Engineer: The target is an antibiotic biosynthesis monooxygenase from Bordetella: MALHVIASFAARPESFKQVRELLISLIEPIRQDPGCIQCDLVTSADRPLELLFVEQWRGAPELERHLADPGIASVVQQAAPMLARPFSLERFTPVG

The starting nanobody, numbered sequentially, is: QVQLVESGGGLVQPGGSLRLSCAASGFTFSSYNMNWYRQVPGQGLEWVTSIDSGGFIFYADSVKGRFTVSRDNPKSTVSLQMNSLKPEDTGVYYCMAESPFNPGDKHWGQGTQVTVSS

Co-folded model of the target and the binder:
């Protein structure tokens, strides 16, 4: 069953461009993962310092394998000093 | 069995200080992000502060400069030093542990009451 994921990075104002560039660099590697159905990086119109990955994965095993990659933890740690709040990740299943 | 037990709440006058503690057991403490939330009566939970598994610290704007969070991994504890307390800080303070990449794996304590009143 497909999973929907929202991963949120709330940047500090002085670091927004750096966070955006860091996260942009992840888009193609994530899209090339065979478990990834969709990966888009978007900004919030209402909260302009927030950057969100909107993702769709083939299933929980594929997502868990992706999240266990040490490179993901490394990016999150690199981002941490540039964020106003901790990185967050939420999983969703379609209701319709 | 995962447990988080908060302590150190109480009644204090405006301008006073309290130190909250959260004792953890039943999981690998050093691998989890540790968080403090508070619930003001009649409102939802408000995030207060976090200290991630790597030791990086985040504060809500409303508490920056007044609150200090710390963790002691060998003792499996997280502490919150609250200085210059205001009536707006009144609420039930909850400790929460979560895995950085598995948000369905959240563990909450029972809460400790902090009351700031003349």
């Amino acid at each position: 069953m497909a999973l929907h994921v929202i991963a949120s990075f709330a940047a500090r104002p002085e670091s927004f461009k750096q966070v955006r560039e860091l996260l942009i660099s992840l888009i193609e590697p994530i899209r090339q993962d065979p478990g990834c159905i969709q990966c888009d990086l978007v900004t919030s119109a209402d909260r302009p310092l927030e950057l969100l990955f909107v993702e769709q994965w083939r299933g929980a095993p594929e997502l868990e394998r992706h999240l266990a990659d040490p490179g993901i933890a490394s990016v999150v740690q690199q981002a941490a000093p540039m964020l106003a709040r901790p990185f967050s990740l939420e999983r969703f299943t379609p209701v319709g | 069995q995962v447990q988080l037990v908060e302590s150190g709440g109480g009644l204090v006058q405006p301008g006073g200080s309290l130190r909250l503690s959260c004792a953890a057991s039943g999981f690998t403490f050093s691998s989890y992000n540790m968080n403090w939330y508070r619930q003001v009566p009649g409102q939802g939970l408000e995030w207060v502060t976090s200290i991630d598994s790597g030791g990086f610290i985040f504060y809500a704007d409303s508490v920056k400069g007044r609150f200090t969070v710390s963790r002691d991994n060998p003792k499996s504890t997280v502490s919150l030093q609250m200085n210059s307390l205001k009536p707006e800080d009144t609420g039930v303070y909850y400790c929460m542990a979560e895995s950085p990449f598995n948000p369905g794996d959240k563990h909450w304590g029972q809460g400790t009451q902090v009351t700031v009143s003349s």

Analyst: Every structure and binding outcome here is predicted rather than measured.

Engineer: Does the p.Pro100Trp variant, in CDR3, show enhanced predicted affinity over the start?

Analyst: No, diminished. Pro100 only grazes the target's Phe87, whereas tryptophan covers its Leu67, Ile72, Ala73, Val76 and Phe87. But the binder's Phe101 loses Ile72, Val76 and Phe87, so the large ring seems to displace a well-placed neighbour.

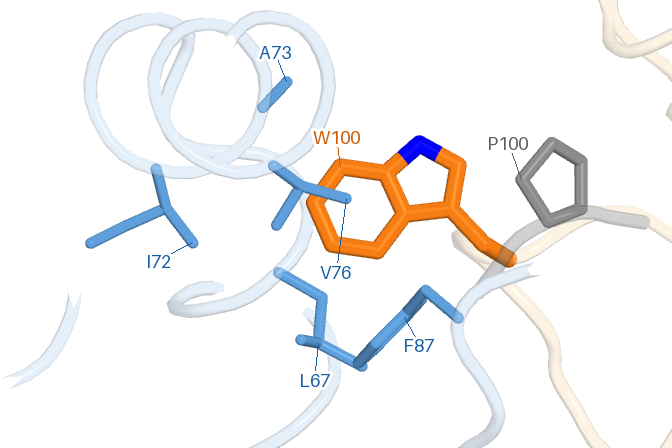
p.Pro100Trp beside target Leu67, Ile72, Ala73, Val76 and Phe87, with the old side chain gray, the new orange and target residues blue. Each close-up shows one of several predicted models, with close polar atoms joined by dashes; the discussion ignores those that don't recur across predictions.

Engineer: In predicted binding, is p.Ser99His, also in CDR3, an improvement or a regression?

Analyst: An improvement, and it becomes the working design. Neither serine nor histidine touches the target consistently, so contacts don't explain the gain.

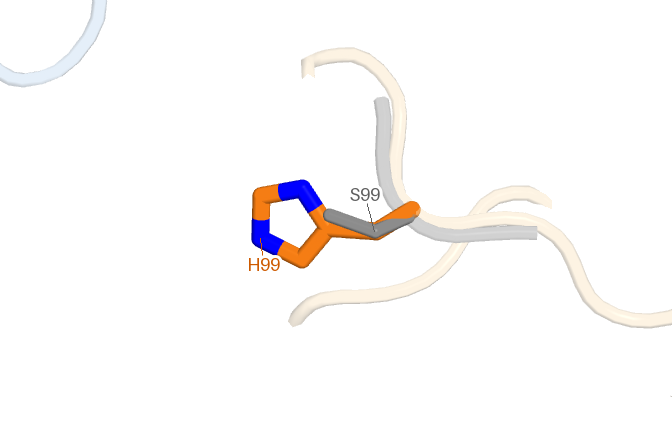
p.Ser99His, with no target residue close enough to draw.

Engineer: Is the CDR2 variant p.Phe58Tyr a stronger binder in the model?

Analyst: No, it binds about as well, so Phe58 stays. Both rings lie against the target's Ala80 and Leu83 through Pro86. Tyrosine adds a hydrogen bond to the Ala80 backbone, which may only repay the cost of taking its hydroxyl out of water.

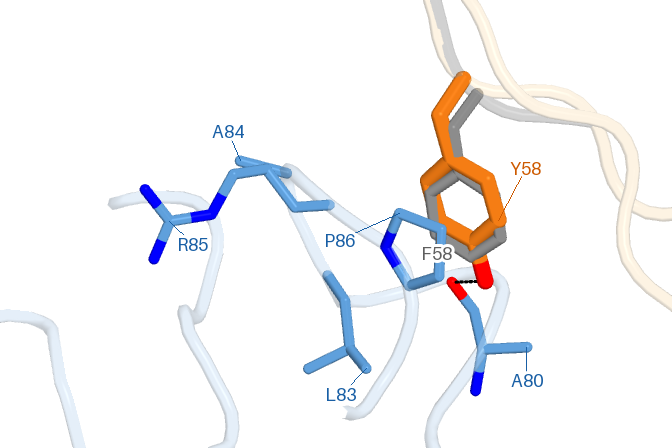
p.Phe58Tyr with target Ala80, Leu83, Ala84, Arg85 and Pro86.

Engineer: Does p.Ser50Pro, in CDR2, enhance computed affinity?

Analyst: No, it is greatly diminished. Ser50 rests against the target's Pro86, and with proline no reliable pose emerges. Its ring and missing amide hydrogen may distort the binder's backbone.

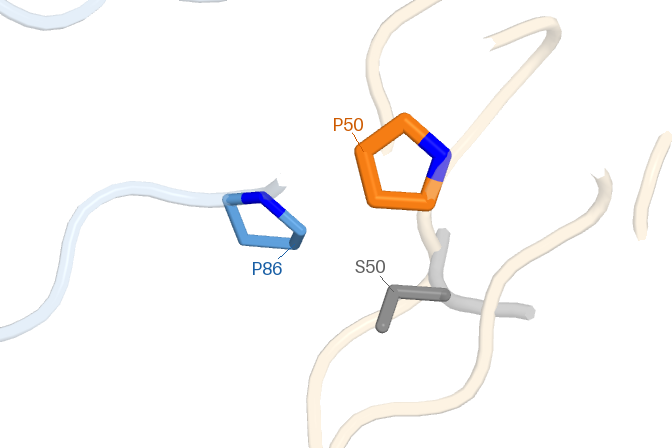
p.Ser50Pro with target Pro86.

Engineer: Is p.Gly54Leu, in the same loop, a predicted improvement or regression?

Analyst: A regression. Glycine makes no lasting contact, while leucine reaches the target's Gln77, as the binder's Phe56 now does. Those added contacts don't account for the decline.

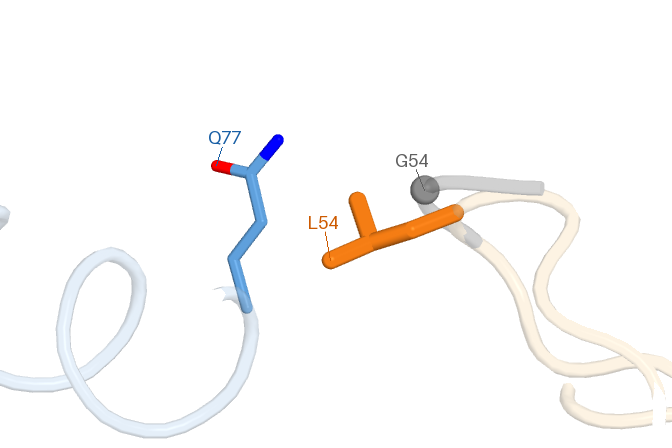
p.Gly54Leu with target Gln77.

Engineer: Is the nearby p.Phe56Gly variant expected to bind more strongly?

Analyst: No, far more weakly. Phe56 covers Ala80 and Pro81 on a target helix, and without it the model finds no dependable pose. That nonpolar surface probably needs a broad side chain over it.

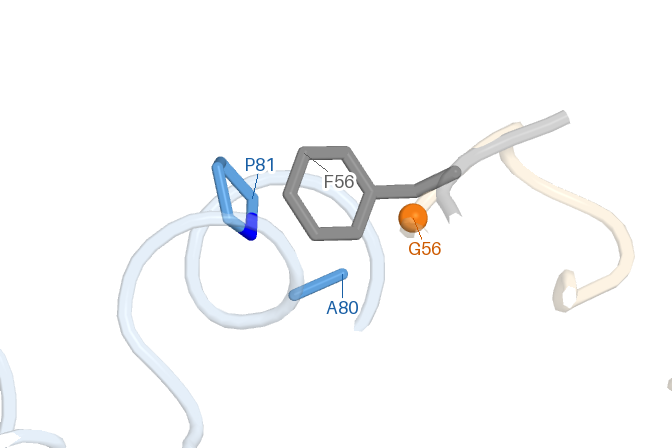
p.Phe56Gly with target Ala80 and Pro81.

Engineer: Does p.Pro100Leu show enhanced predicted affinity over the working design?

Analyst: No, diminished. Proline brushes the target's Phe87 and Leu89; leucine sits against its Val76 and Phe87, and the binder's Trp47 gains target Pro86. As with tryptophan, bulk here may intrude on the patch Phe101 occupies.

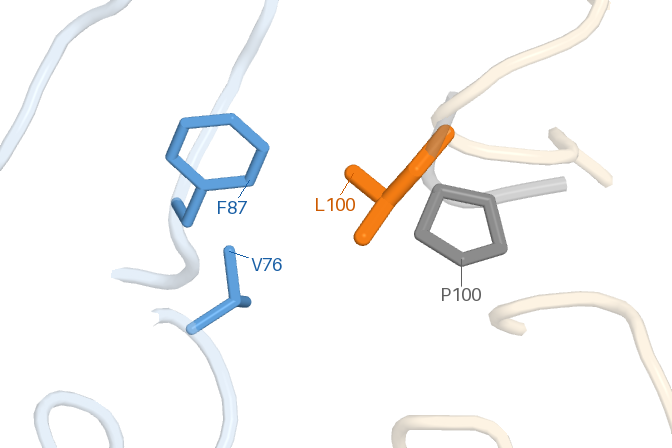
p.Pro100Leu with target Val76 and Phe87.

Engineer: In modelled binding, is CDR2's p.Asp52Ser an improvement or a regression?

Analyst: A large regression, with no trustworthy pose. Asp52 only skims the target's Ala80, too little to explain this. Its carboxylate might help shape the loop.

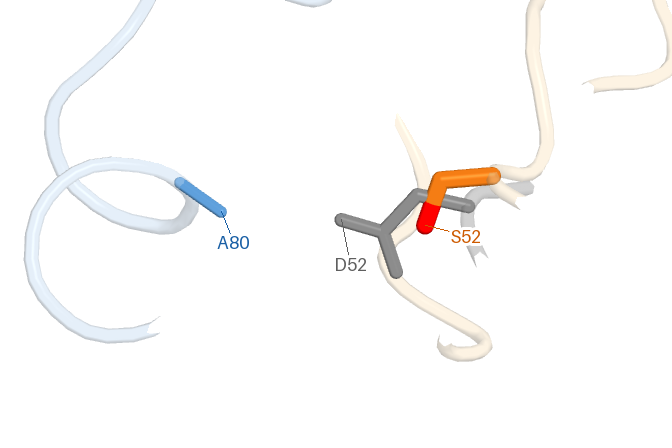
p.Asp52Ser with target Ala80.

Engineer: Is p.Phe101Gly, in CDR3, predicted to be a stronger binder?

Analyst: No, a much weaker one. Phe101 nestles among the target's Leu67, Ile72, Val76 and Phe87, and its backbone hydrogen-bonds to Arg91. Glycine keeps just a faint touch on Leu67, and the pose shifts. The binder's Pro103 moves onto Leu67 and Phe87, while its Phe56 and Phe58 lose target Ala80. The ring appears to anchor the whole arrangement.

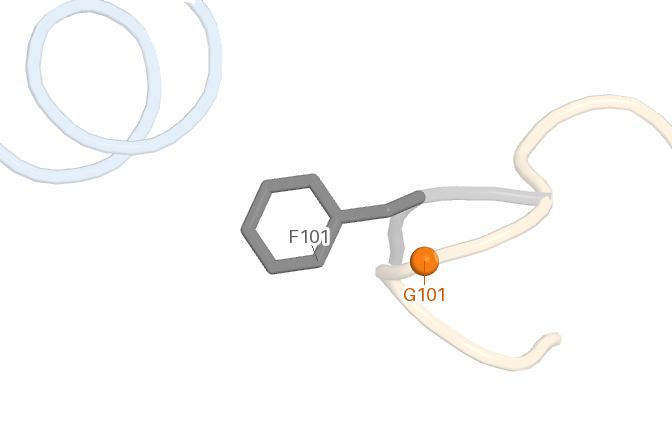
p.Phe101Gly, with the old binder laid onto the new pose and no target residue close enough to draw.

Engineer: Does p.Pro103Ala, further along CDR3, enhance predicted affinity?

Analyst: Yes, greatly, and it joins His99 in the working design. Proline simply leans on the target's Leu89, whereas alanine forms a backbone-to-backbone hydrogen bond with it. The binder's residues 100 and 102 gain such bonds too, and Phe101 now touches Leu89. Replacing proline frees an amide hydrogen and relaxes the backbone, probably letting the loop pair with this target strand.

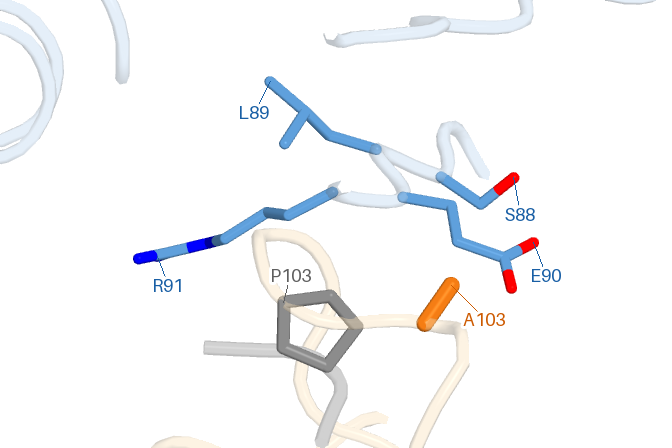
p.Pro103Ala with target Ser88, Leu89, Glu90 and Arg91.

Engineer: Is p.Asn33Glu, in CDR1, a computed improvement or regression?

Analyst: A large regression. Asparagine lightly touches the target's Pro86 and Phe87, while glutamate presses on Pro86, a poor partner for a charge. The binder's Phe101 and Asn102 lose their hold on target Leu89, and its Lys64 nears the like-charged target Arg12. Any of these could contribute.

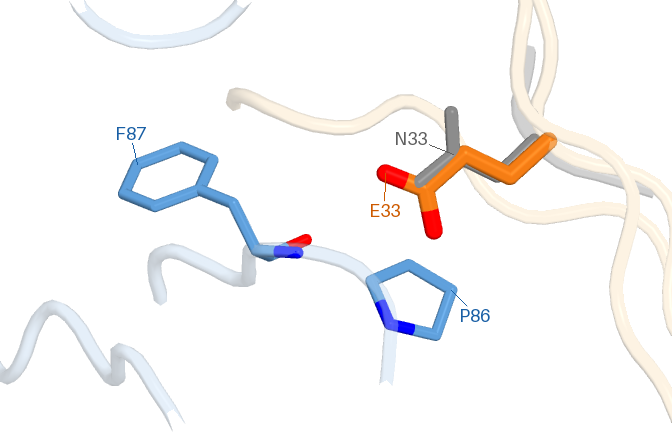
p.Asn33Glu with target Pro86 and Phe87.

Engineer: Is the variant combining p.Phe56Tyr and p.Phe101Ile a stronger binder in the model?

Analyst: No, it's weaker. Tyr56 still covers the target's Ala80 and Pro81. Ile101 keeps target Leu67, Leu89 and the backbone bond to Arg91, but gives up Ile72, Val76 and Phe87. Isoleucine's shorter reach is a plausible cause, though neither substitution is tested alone.

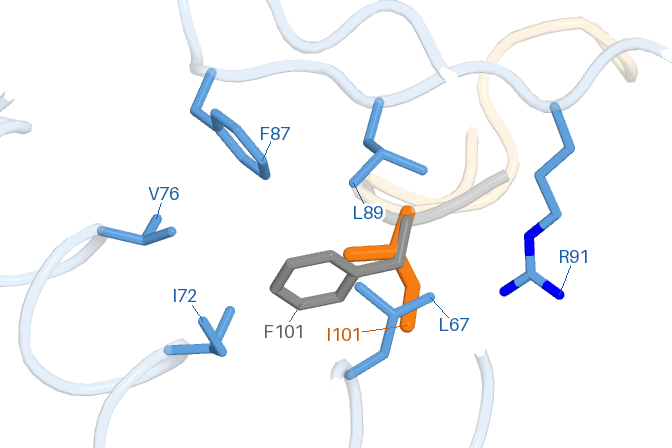
p.Phe101Ile with target Leu67, Ile72, Val76, Phe87, Leu89 and Arg91.

Engineer: With Ala103 now present, does p.Gly54Leu enhance predicted affinity?

Analyst: No, it's comparable, and Gly54 stays. Leucine again reaches the target's Gln77, which glycine doesn't. The binder's Asn102 and Ala103 pick up target Arg91 and Glu90 respectively, while Phe101 loses Leu89. Touching Gln77 seems to bring no net benefit in either background.

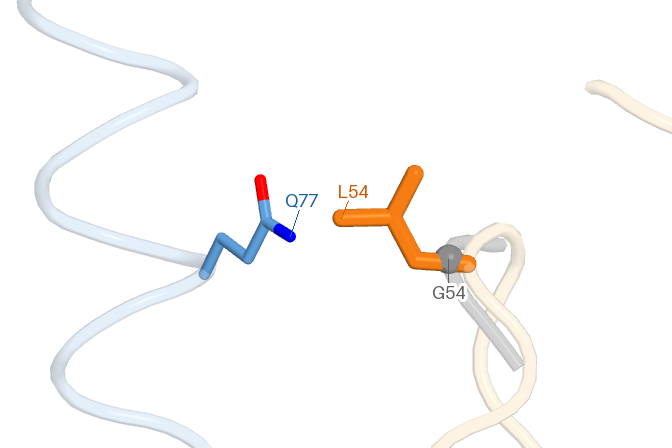
p.Gly54Leu in the Ala103 background, with target Gln77.

Engineer: Is p.Phe58Met together with p.Phe101Arg a predicted improvement or regression?

Analyst: A large regression, leaving no credible pose. It removes both the ring over the target's Ala80 and Leu83 through Pro86 and the ring in its Leu67 patch. Methionine is more flexible, and arginine would bring charge to a hydrophobic site, but their effects can't be separated.

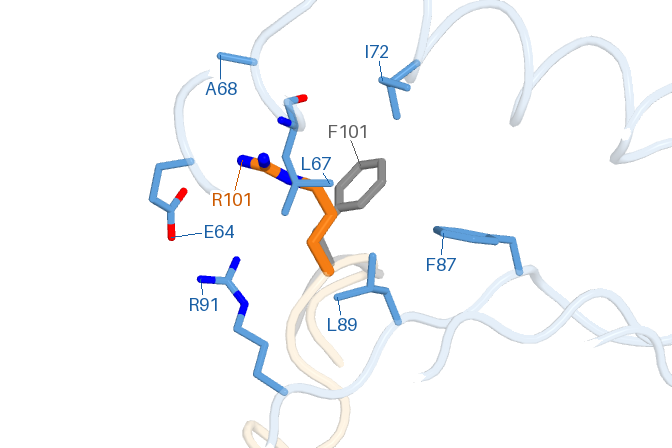
p.Phe101Arg laid onto the earlier design's pose, with target Glu64, Leu67, Ala68, Ile72, Phe87, Leu89 and Arg91.

Engineer: Is the CDR3 variant with p.Pro100Thr and p.Gly104Ala expected to bind more strongly?

Analyst: Yes, stronger, and both enter the working design. Thr100 keeps proline's contact with the target's Phe87 but not its backbone bond to Leu89, and Ala104 loses glycine's light touch on target Glu90. The binder's Phe101 and Asn102 also release Leu89, while Asn102 gains Arg91 and Ala103 gains Glu90. The loop may settle better along the strand, but neither substitution can be credited alone.

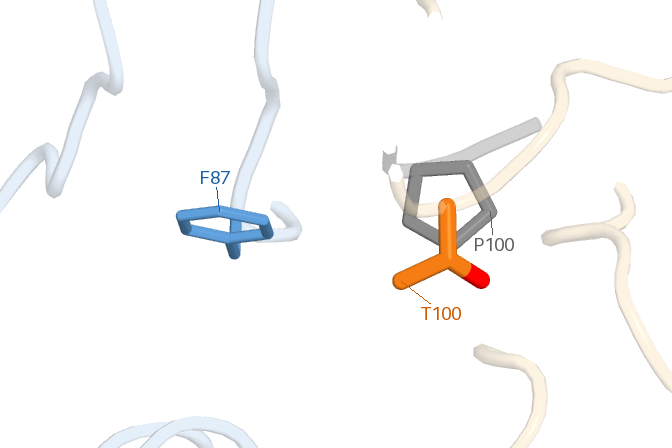
p.Pro100Thr with target Phe87.

Engineer: Does p.Asn102Glu, in that loop, show enhanced computed affinity?

Analyst: No, comparable, so Asn102 stays. Both side chains lie against the target's Arg91, and despite the opposite charges no salt bridge appears. The binder's framework Tyr37 also loses a hydrogen bond to target Arg85.

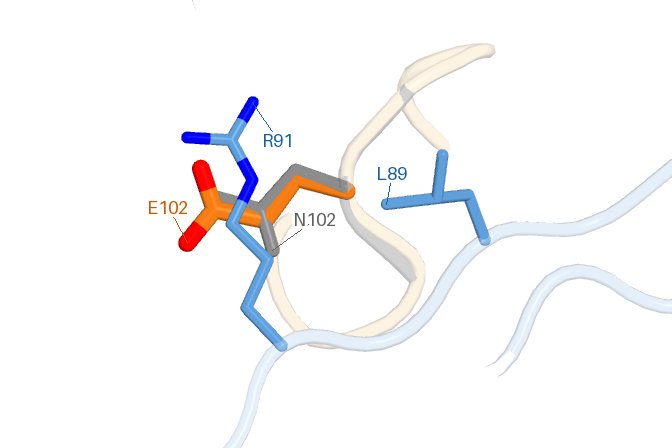
p.Asn102Glu with target Leu89 and Arg91.

Engineer: In predicted binding, is p.Ala103Pro an improvement or a regression?

Analyst: A large regression. Alanine bonds to the target's Leu89 backbone and touches Glu90; proline merely grazes Leu89. The binder's Tyr37, Ser50 and Asn102 also lose target Arg85, Pro86 and Arg91 respectively. This mirrors the earlier gain and supports a need for backbone pairing here.

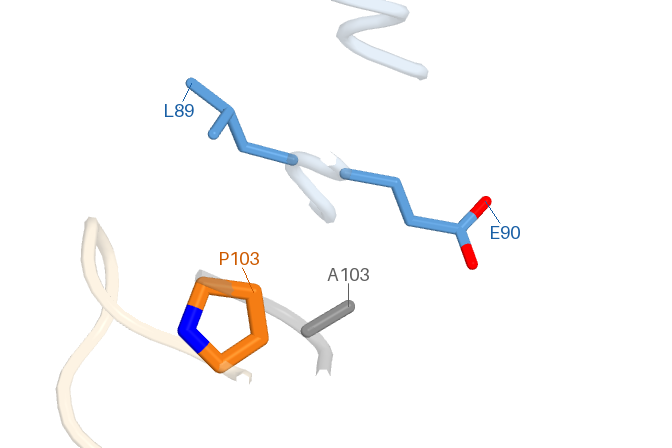
p.Ala103Pro with target Leu89 and Glu90.

Engineer: Which design is best overall?

Analyst: The one carrying p.Ser99His, p.Pro100Thr, p.Pro103Ala and p.Gly104Ala, with a confidently modelled interface and far better predicted binding than the start: QVQLVESGGGLVQPGGSLRLSCAASGFTFSSYNMNWYRQVPGQGLEWVTSIDSGGFIFYADSVKGRFTVSRDNPKSTVSLQMNSLKPEDTGVYYCMAEHTFNAADKHWGQGTQVTVSS

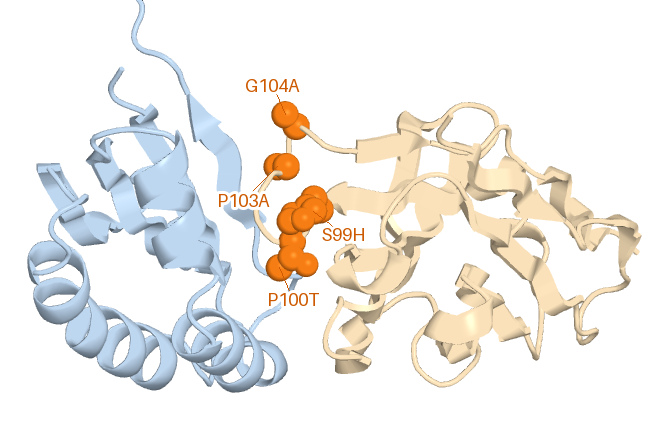
The final complex, with the target pale blue, the binder pale orange and side chains that differ from the start as orange spheres.

Engineer: What does this target want from a binder?

Analyst: The predictions favor aromatic rings over its nonpolar surfaces: Phe101 among the target's Leu67, Ile72, Val76 and Phe87, Phe56 over Ala80 and Pro81, and phenylalanine or tyrosine at 58 along Leu83 through Pro86. They also favor a residue such as alanine at 103, whose backbone can pair with target Leu89. Around these, the binder's Tyr37 and Trp47 meet target Arg85, and its small Ser50 meets Pro86. His99 and Asp52 are preferred for reasons the contacts leave open, and Thr100 and Ala104 are supported only as a pair.

The predictions argue against proline at binder positions 50 or 103, bulky hydrophobic side chains at 100, glutamate at 33, and stripping the rings from 56 or 101. Extra contacts alone don't raise predicted affinity, especially when they displace an anchor.